# Editing a nanobody against a TraR/DksA family regulator

The starting design is a 122-residue nanobody that sits against a largely helical surface of a TraR/DksA family transcriptional regulator from a Verrucomicrobiota bacterium.

Target sequence: MKPAPNAIPSKWAWHHRTLLRLRKDLLKARDEHEHAARVPHERGGADLLDVAEDEVELRTLRAEMAQEDTELGEIEAALKRLQKGTYGICEVTGEPIAEARLRALPWTRLSKNAAVRLERANGRRPA

Starting design: QVQLVESGGGVVQAGGSLRLSCAASGSINKNSQVAWYRQAPGNVRRLVAAIILRYGITNYEDSVRGRFTISRDNAENTVSLQMNSLKPEDTAIYYCNVVKITLAFGIVEESWGQGTQVTVSS

Folding the sequences together gives this model.
């Protein structure tokens, strides 16, 4: 494993620290959900209501872990962009991402306009 | 999507405290970030504090870390900003912001309050 050879530019120092903190906290949440999914449920009985409630709880935990894995992936990608020197550039348009947007969403790879356009193309913008 | 109303602003002497509240008209989606921004005269609006509701993970600008606390009150469907050790530099209009976050695309829906004035006199 090679360490990153370049220092993070000072303009991005806050973003770098913030992404590292987010990663740490999200890994903790992920580990807690993974543990909860493996702990046997103490509700007794074999009736169908108890089984259905346990299944719903496990599905909820699995959905949360899947979302956490996706979020961790985006955080890792943002950290790589910092190391490569491409952080803060919209991947769709090549334009700089607004500084205020990066402060609020340090993991983002897209400008606001690009993100809205892609959400419309994917059908994720309800009326 | 949701309507946001800020309250709790006012005039306070340096060293004092204020608690801002942001009330939502409807349920705030668990996959949302709630944030407080501020805008001083002649300046751009800047992030002060944010909370990612799913995890309760908070983030603060360096200038307010240790003095301000963002928190959620689930019973009231509100998010609050406790501001201690206020300085004249904290004088600004404070805005509440709610965004829905899609992890691949960033912000897709965003709501803003109308703002509440905080004035810190020396």
């Amino acid at each position: 494993m090679k360490p990153a050879p370049n220092a993070i530019p000072s303009k991005w120092a806050w973003h770098h620290r913030t992404l590292l903190r987010l990663r740490k906290d999200l890994l903790k949440a992920r580990d807690e959900h993974e543990h909860a999914a493996r702990v046997p449920h103490e509700r007794g009985g074999a009736d169908l209501l108890d089984v259905a409630e346990d299944e719903v709880e496990l599905r909820t935990l699995r959905a949360e872990m899947a979302q956490e894995d996706t979020e961790l992936g985006e955080i890792e990608a943002a950290l790589k962009r910092l190391q490569k020197g491409t952080y803060g550039i919209c991947e769709v348009t090549g334009e700089p991402i607004a500084e205020a947007r990066l402060r609020a969403l340090p993991w983002t790879r897209l400008s606001k306009n690009a993100a809205v356009r892609l959400e419309r193309a994917n059908g994720r913008r309800p009326a | 999507q949701v309507q946001l109303v800020e309250s709790g602003g006012g005039v306070v002497q340096a060293g004092g405290s204020l608690r801002l509240s942001c009330a939502a008209s409807g349920s705030i989606n668990k996959n949302s970030q709630v944030a407080w921004y501020r805008q001083a005269p002649g300046n751009v609006r800047r992030l002060v504090a944010a909370i990612i509701l799913r995890y309760g993970i908070t983030n603060y600008e360096d200038s307010v870390r240790g003095r301000f606390t963002i928190s959620r009150d689930n019973a009231e469907n509100t998010v609050s900003l406790q501001m201690n050790s206020l300085k004249p530099e904290d004088t600004a209009i404070y805005y509440c912001n709610v965004v829905k976050i899609t992890l691949a695309f960033g912000i897709v829906e965003e709501s803003w309050g109308q703002g509440t004035q905080v004035t810190v006199s020396s």

Numbering is sequential along each chain, not by antibody convention. Among the binding loops, CDR1 reaches target Glu64 and Ala104, CDR2 meets target Leu26, Glu71 and Trp107, and CDR3 extends to target Glu119. The framework forms salt bridges with target Arg17 and Arg103. All structures and effects on binding come from computer prediction, not measurement.

## p.Ile107Gly/p.Glu109Tyr

Problem: In CDR3, Ile107 rests on target Leu105, while Glu109 has no steady partner. How does this design stack up against the start on predicted binding?

Solution: Ahead; it becomes the current lead. Gly107 makes a backbone hydrogen bond to target Arg101, Tyr109 grazes target Glu119, and binder Val108 meets target Val116. Glycine may let the loop approach more closely, though neither edit is tested alone.

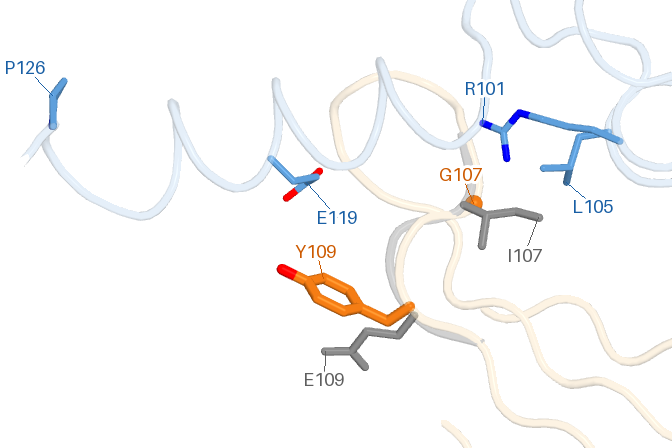
The p.Ile107Gly/p.Glu109Tyr edits near target Arg101, Leu105 and Glu119, with old side chains gray, new ones orange and target residues blue. Dashes in these pictures mark polar contacts in a single prediction; a bond that most other predictions lack is treated as absent in the text.

## p.Tyr55Gly/p.Gly107Leu

Problem: CDR2's Tyr55 lies against target Leu26, Ala29, Glu68 and Glu71, hydrogen-bonding to the last. Binder Gly107 bonds to target Arg101. In which direction do these edits push predicted binding?

Solution: Sharply downward; the lead stays. The binder cannot be placed reliably, so blaming the missing ring or the bulkier loop is conjecture.

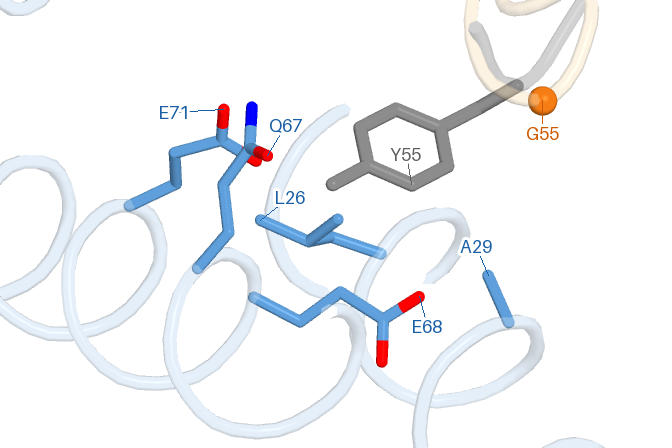
The p.Tyr55Gly edit laid onto the earlier pose, near target Leu26, Glu68 and Glu71.

## p.Gly106Val

Problem: CDR3's Gly106 only brushes target Arg101, Leu105 and Thr108. Is modelled binding lower or higher after this edit?

Solution: Much higher; this becomes the current lead. Val106 packs against target Ala115, plausibly giving the loop a hydrophobic anchor. Binder Phe105 gains target Glu71 and binder Leu103 gains target Gln67, although CDR1 loses bonds to target Glu64 and Gln67.

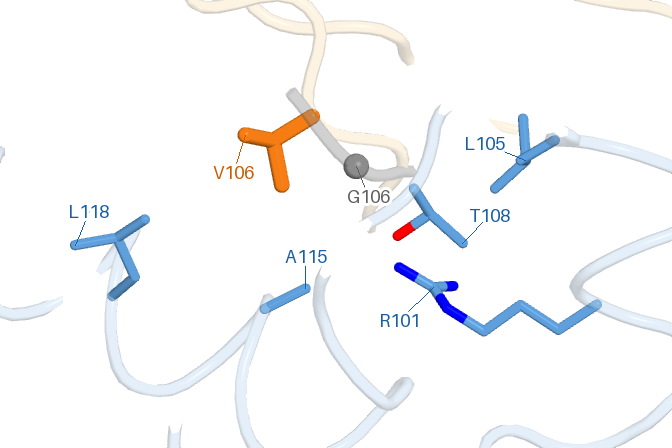
The p.Gly106Val edit near target Arg101, Leu105 and Ala115.

## p.Ile57Phe/p.Gly107Tyr

Problem: CDR2's Ile57 touches target Leu22 and Asp25; binder Gly107 bonds to target Arg101. Can I make these edits without expecting to lose binding?

Solution: No, predicted binding drops steeply; neither is kept. Phe57 adds target Leu26, while Tyr107 trades the backbone bond for packing on target Val116. The pose shifts, and binder Phe105 loses target Ile75 and its bond to target Trp107. Added bulk may displace the loops.

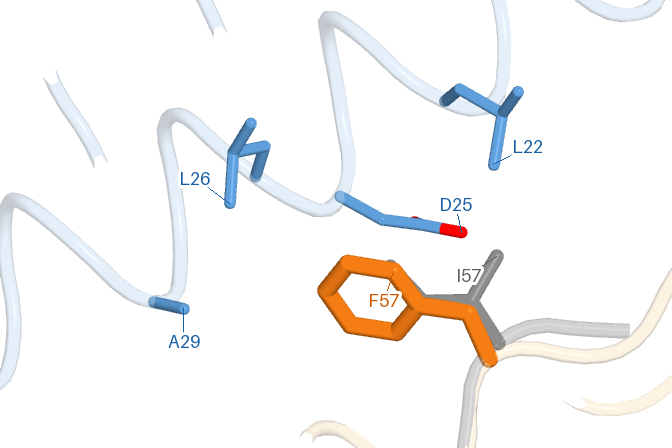
The p.Ile57Phe edit near target Leu22, Asp25 and Leu26.

## p.Thr58Lys/p.Phe105Tyr

Problem: CDR2's Thr58 has no lasting contact. CDR3's Phe105 nestles among target Glu71, Glu74, Ile75 and Trp107, with a backbone hydrogen bond to that tryptophan. True or false: these edits weaken predicted binding.

Solution: True, greatly; the lead stands. In a different pose, Lys58 skims target Trp14, while Tyr105 contacts target Leu105 and makes a backbone bond to target Arg101. The hydroxyl may fit the original site poorly, but the lysine could contribute.

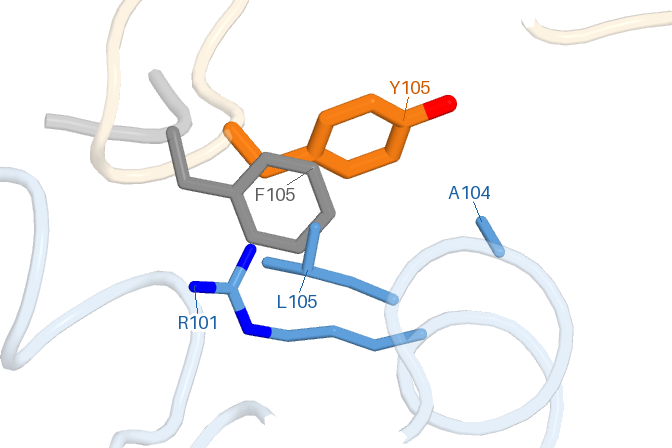
The p.Phe105Tyr edit near target Arg101 and Leu105, with the old binder laid onto the new pose.

## p.Phe105Val

Problem: Binder Phe105, seated against target Ile75 and Trp107, now changes alone. How does this design compare with the current lead on computed binding?

Solution: Far behind, so it is dropped. The binder sits differently, with Val105 on target Ala115 and Glu119. Valine is hydrophobic but probably too short to replace the ring.

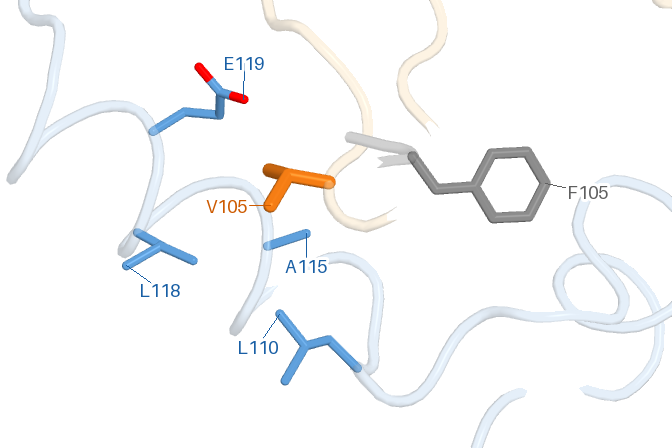
The p.Phe105Val edit near target Ala115 and Glu119, with the old binder laid onto the new pose.

## p.Lys30Tyr/p.Phe105Met

Problem: CDR1's Lys30 just reaches target Glu64; binder Phe105 contacts target Glu71, Glu74, Ile75 and Trp107. Which way does predicted binding move?

Solution: Far downward; the lead remains. Tyr30 finds no steady partner, and Met105 keeps the old contacts except target Ile75. Binder Arg54 also loses its hydrogen bond to target Gln67. A flexible chain may fill the ring's site less well, though the edits' effects are inseparable.

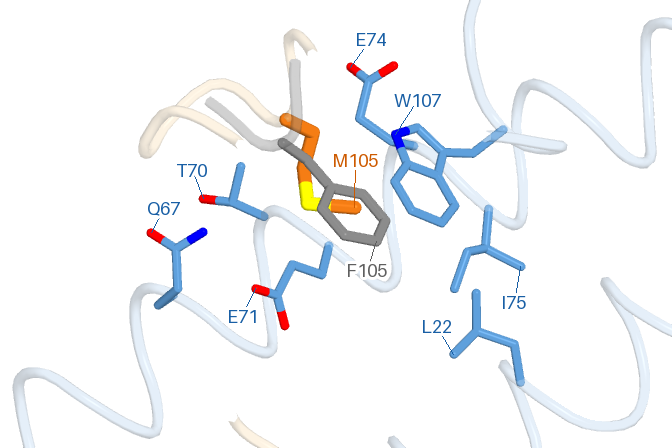
The p.Phe105Met edit near target Glu71, Ile75 and Trp107.

## p.Phe105Glu

Problem: Binder Phe105 lies against target Glu71, Glu74, Ile75 and Trp107. Is expected binding lower or higher with glutamate there?

Solution: Much lower; the edit is discarded. No dependable pose emerges. Plausibly, a negative charge suits neither the site's acidic residues nor its hydrophobic ones.

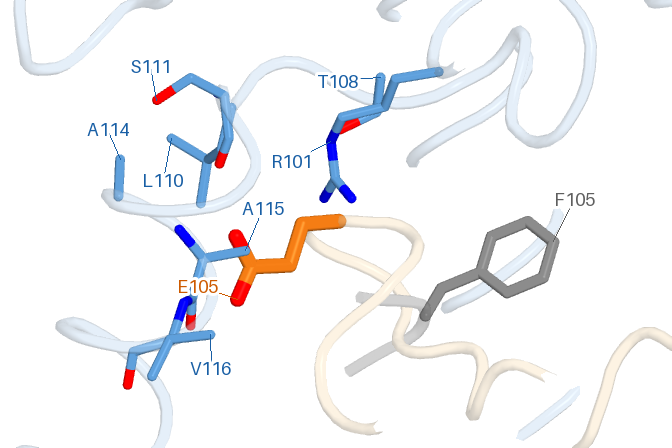
The p.Phe105Glu edit laid onto the earlier pose, with target Arg101, Leu110 and Ala115.

## p.Tyr55Ser/p.Phe105Met

Problem: Binder Tyr55 spans target Leu26 and Glu71, and binder Phe105 touches target Ile75 and Trp107. Can I order this design without worrying about predicted binding?

Solution: No, a large loss is expected; the lead stays. Ser55 merely grazes target Leu22 and Asp25, and Met105 again misses target Ile75. Removing both rings probably sacrifices too much packing.

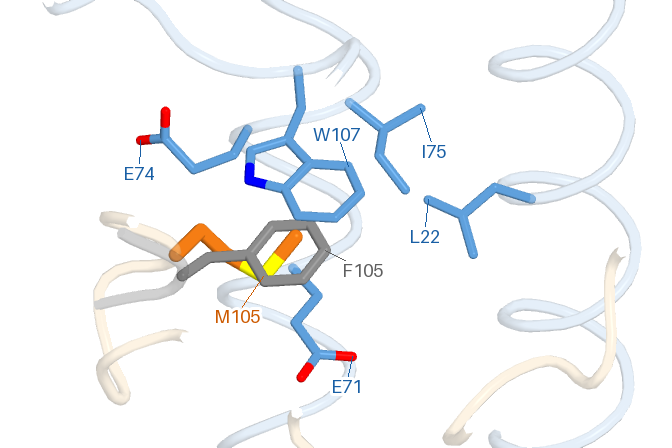
The p.Phe105Met edit near target Glu74, Ile75 and Trp107.

## p.Tyr55Leu/p.Phe105Tyr

Problem: Binder Tyr55 and Phe105 both press on target Glu71, with the tyrosine supplying a hydrogen bond. True or false: these edits make a weaker predicted binder.

Solution: True, much weaker; neither is retained. Leu55 keeps only target Leu26. Tyr105 hydrogen-bonds to target Glu71 and holds target Trp107, but loses target Glu74 and Ile75. Relocating the hydrogen bond apparently cannot repay the lost packing.

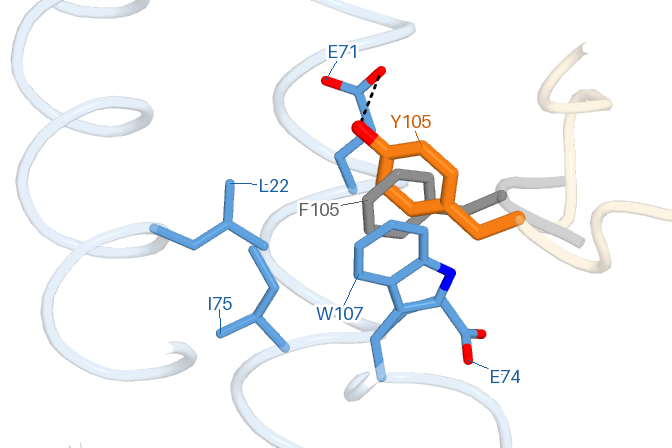
The p.Phe105Tyr edit near target Glu71, Ile75 and Trp107.

## p.Ile57Met

Problem: Binder Ile57 leans on target Leu22 and Asp25. How does methionine stack up against the current lead on modelled binding?

Solution: Behind it; isoleucine stays. Met57 touches target Asp25 and Leu26, while target Gln67 exchanges its hydrogen bond with binder Arg54 for a backbone bond with binder Leu103. A compact, branched side chain may fit better, but the contacts give no clear explanation.

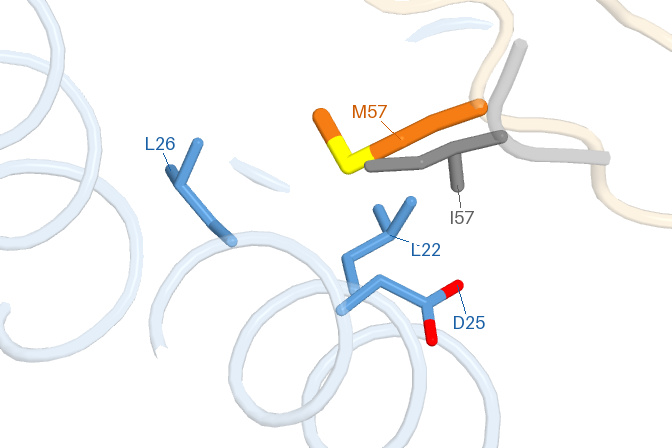
The p.Ile57Met edit near target Leu22, Asp25 and Leu26.

## p.Arg54Lys/p.Gly107Pro

Problem: CDR2's Arg54 forms a salt bridge with target Glu64 and a hydrogen bond with target Gln67. Binder Gly107 bonds to target Arg101. In which direction is predicted binding pushed?

Solution: Steeply downward; the lead is unchanged. Lys54 keeps target Gln67 but lacks the salt bridge, and Pro107 rests on target Leu105 without the backbone bond. Lysine's shorter reach, proline's constrained backbone or both could be responsible.

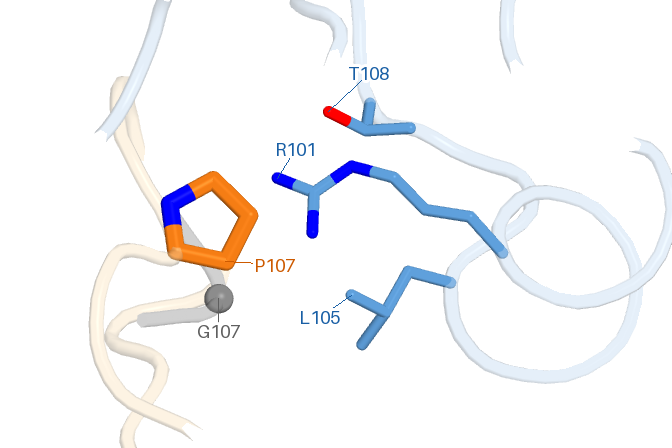
The p.Gly107Pro edit near target Arg101, Leu105 and Thr108.

## p.Tyr55Arg/p.Ala104Pro

Problem: Binder Tyr55 contacts target Leu26, Ala29, Glu68 and Glu71; CDR3's Ala104 skims target Thr70 and Glu74. Is computed binding lower or higher afterward?

Solution: Lower; both edits are dropped. Arg55 forms salt bridges with target Glu64, Glu68 and Glu71 but loses target Ala29, and Pro104 meets target Glu74. Charge pairing may not replace the ring's fit, though proline could also carry a cost.

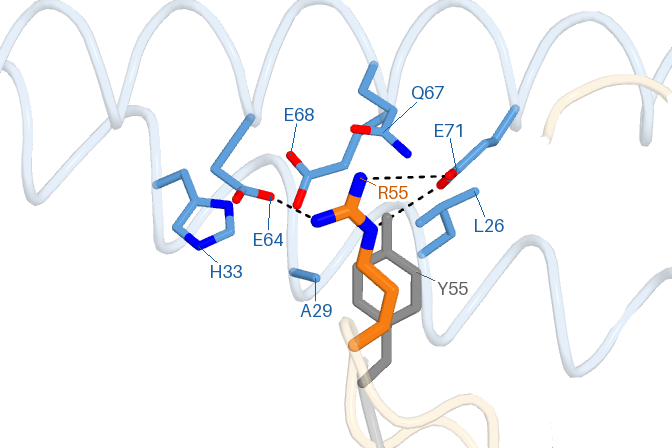
The p.Tyr55Arg edit near target Glu64, Glu68 and Glu71.

## p.Ile52Val/p.Phe105Leu

Problem: CDR2's Ile52 and CDR3's Phe105 both lie on target Trp107. Can I order these edits and expect binding to hold?

Solution: No, predicted binding falls heavily; the lead stands. Val52 scarcely reaches that tryptophan, and Leu105 keeps the ring's contacts except target Glu74. Shrinking both side chains may loosen their shared site.

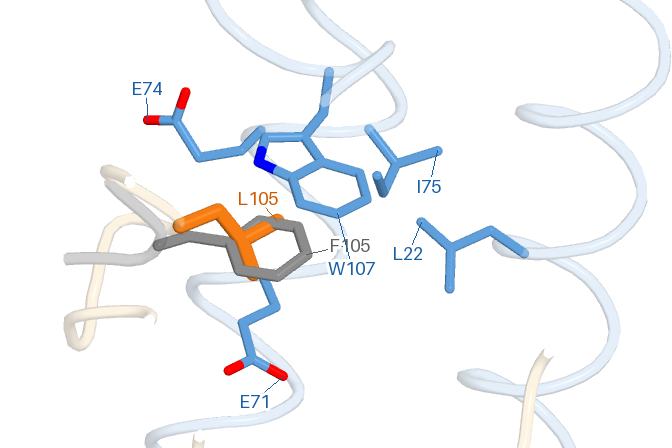
The p.Phe105Leu edit near target Glu74, Ile75 and Trp107.

## p.Ile52Arg/p.Leu103Pro

Problem: Binder Ile52 touches target Trp107, and CDR3's Leu103 touches target Gln67. True or false: these edits weaken modelled binding.

Solution: False, it is predicted to strengthen; this becomes the current lead. Arg52 forms a salt bridge with target Glu71, Pro103 makes a backbone hydrogen bond to target Gln67, and binder Lys30 regains its bridge to target Glu64. Charge complementarity, a stiffer loop or both may outweigh the contacts lost elsewhere in CDR2.

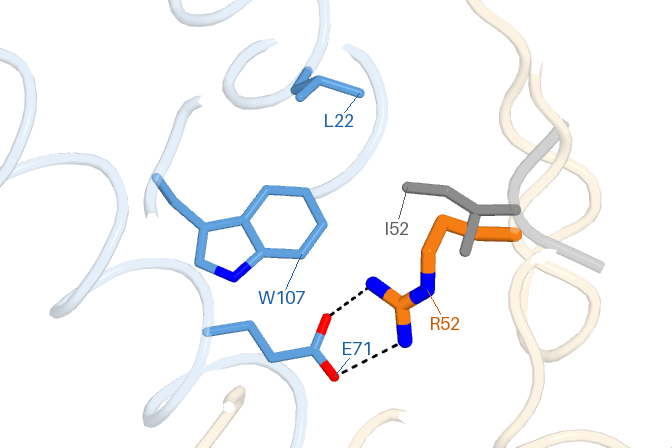
The p.Ile52Arg edit near target Leu22, Glu71 and Trp107.

## p.Phe105Ser

Problem: Binder Phe105 still sits among target Glu71, Glu74, Ile75 and Trp107. Where does serine stand against the current lead on predicted binding?

Solution: Far behind; phenylalanine stays. Ser105 only brushes target Glu119. Although binder Ile101 picks up target Trp107, a small polar side chain seemingly cannot hold the ring's place.

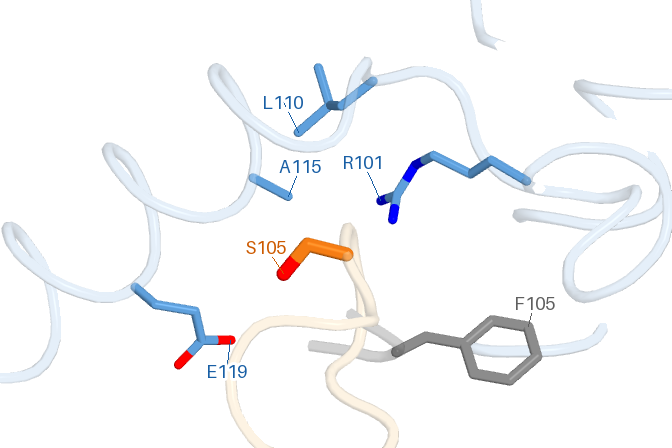
The p.Phe105Ser edit near target Ala115 and Glu119, with the old binder laid onto the new pose.

## What the predictions favor

The best design carries p.Ile52Arg/p.Leu103Pro/p.Gly106Val/p.Ile107Gly/p.Glu109Tyr. Its interface is confidently modelled, and its predicted binding is far better than the start's.

Final design: QVQLVESGGGVVQAGGSLRLSCAASGSINKNSQVAWYRQAPGNVRRLVAAIRLRYGITNYEDSVRGRFTISRDNAENTVSLQMNSLKPEDTAIYYCNVVKITPAFVGVYESWGQGTQVTVSS

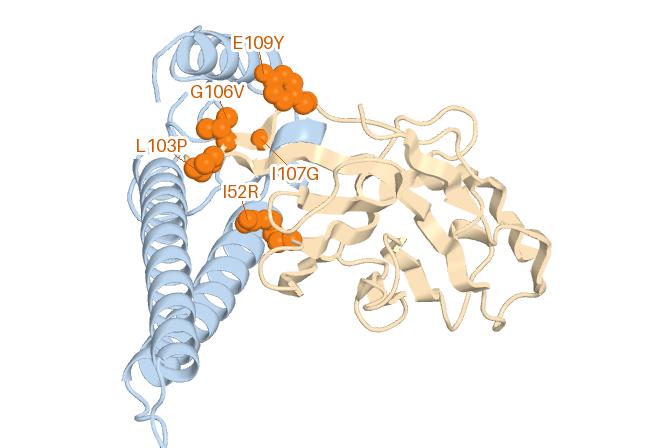
The final complex, with target pale blue, binder pale orange and side chains that differ from the start as orange spheres.

The predictions favor aromatic rings beside target Glu71: phenylalanine at binder position 105, also reaching target Glu74, Ile75 and Trp107, and tyrosine at binder position 55. Every design replacing either fares worse, although only valine, glutamate and serine at 105 are tested alone.

In CDR3, they favor a small hydrophobic valine at 106, the only gain traced to a single edit. Gly107 and Pro103 supply backbone hydrogen bonds, but their support comes from paired edits. In CDR2, isoleucine is preferred to methionine at 57.

The favored design also matches charges. Binder Lys30, Arg52 and Arg54 face the target's acidic patch at Glu64 and Glu71, while binder Glu61, Asp62 and Glu110 meet target Arg103, Arg17 and Lys112, respectively. The predictions argue against bulk or proline at binder position 107, and against trading either ring away, even for new salt bridges.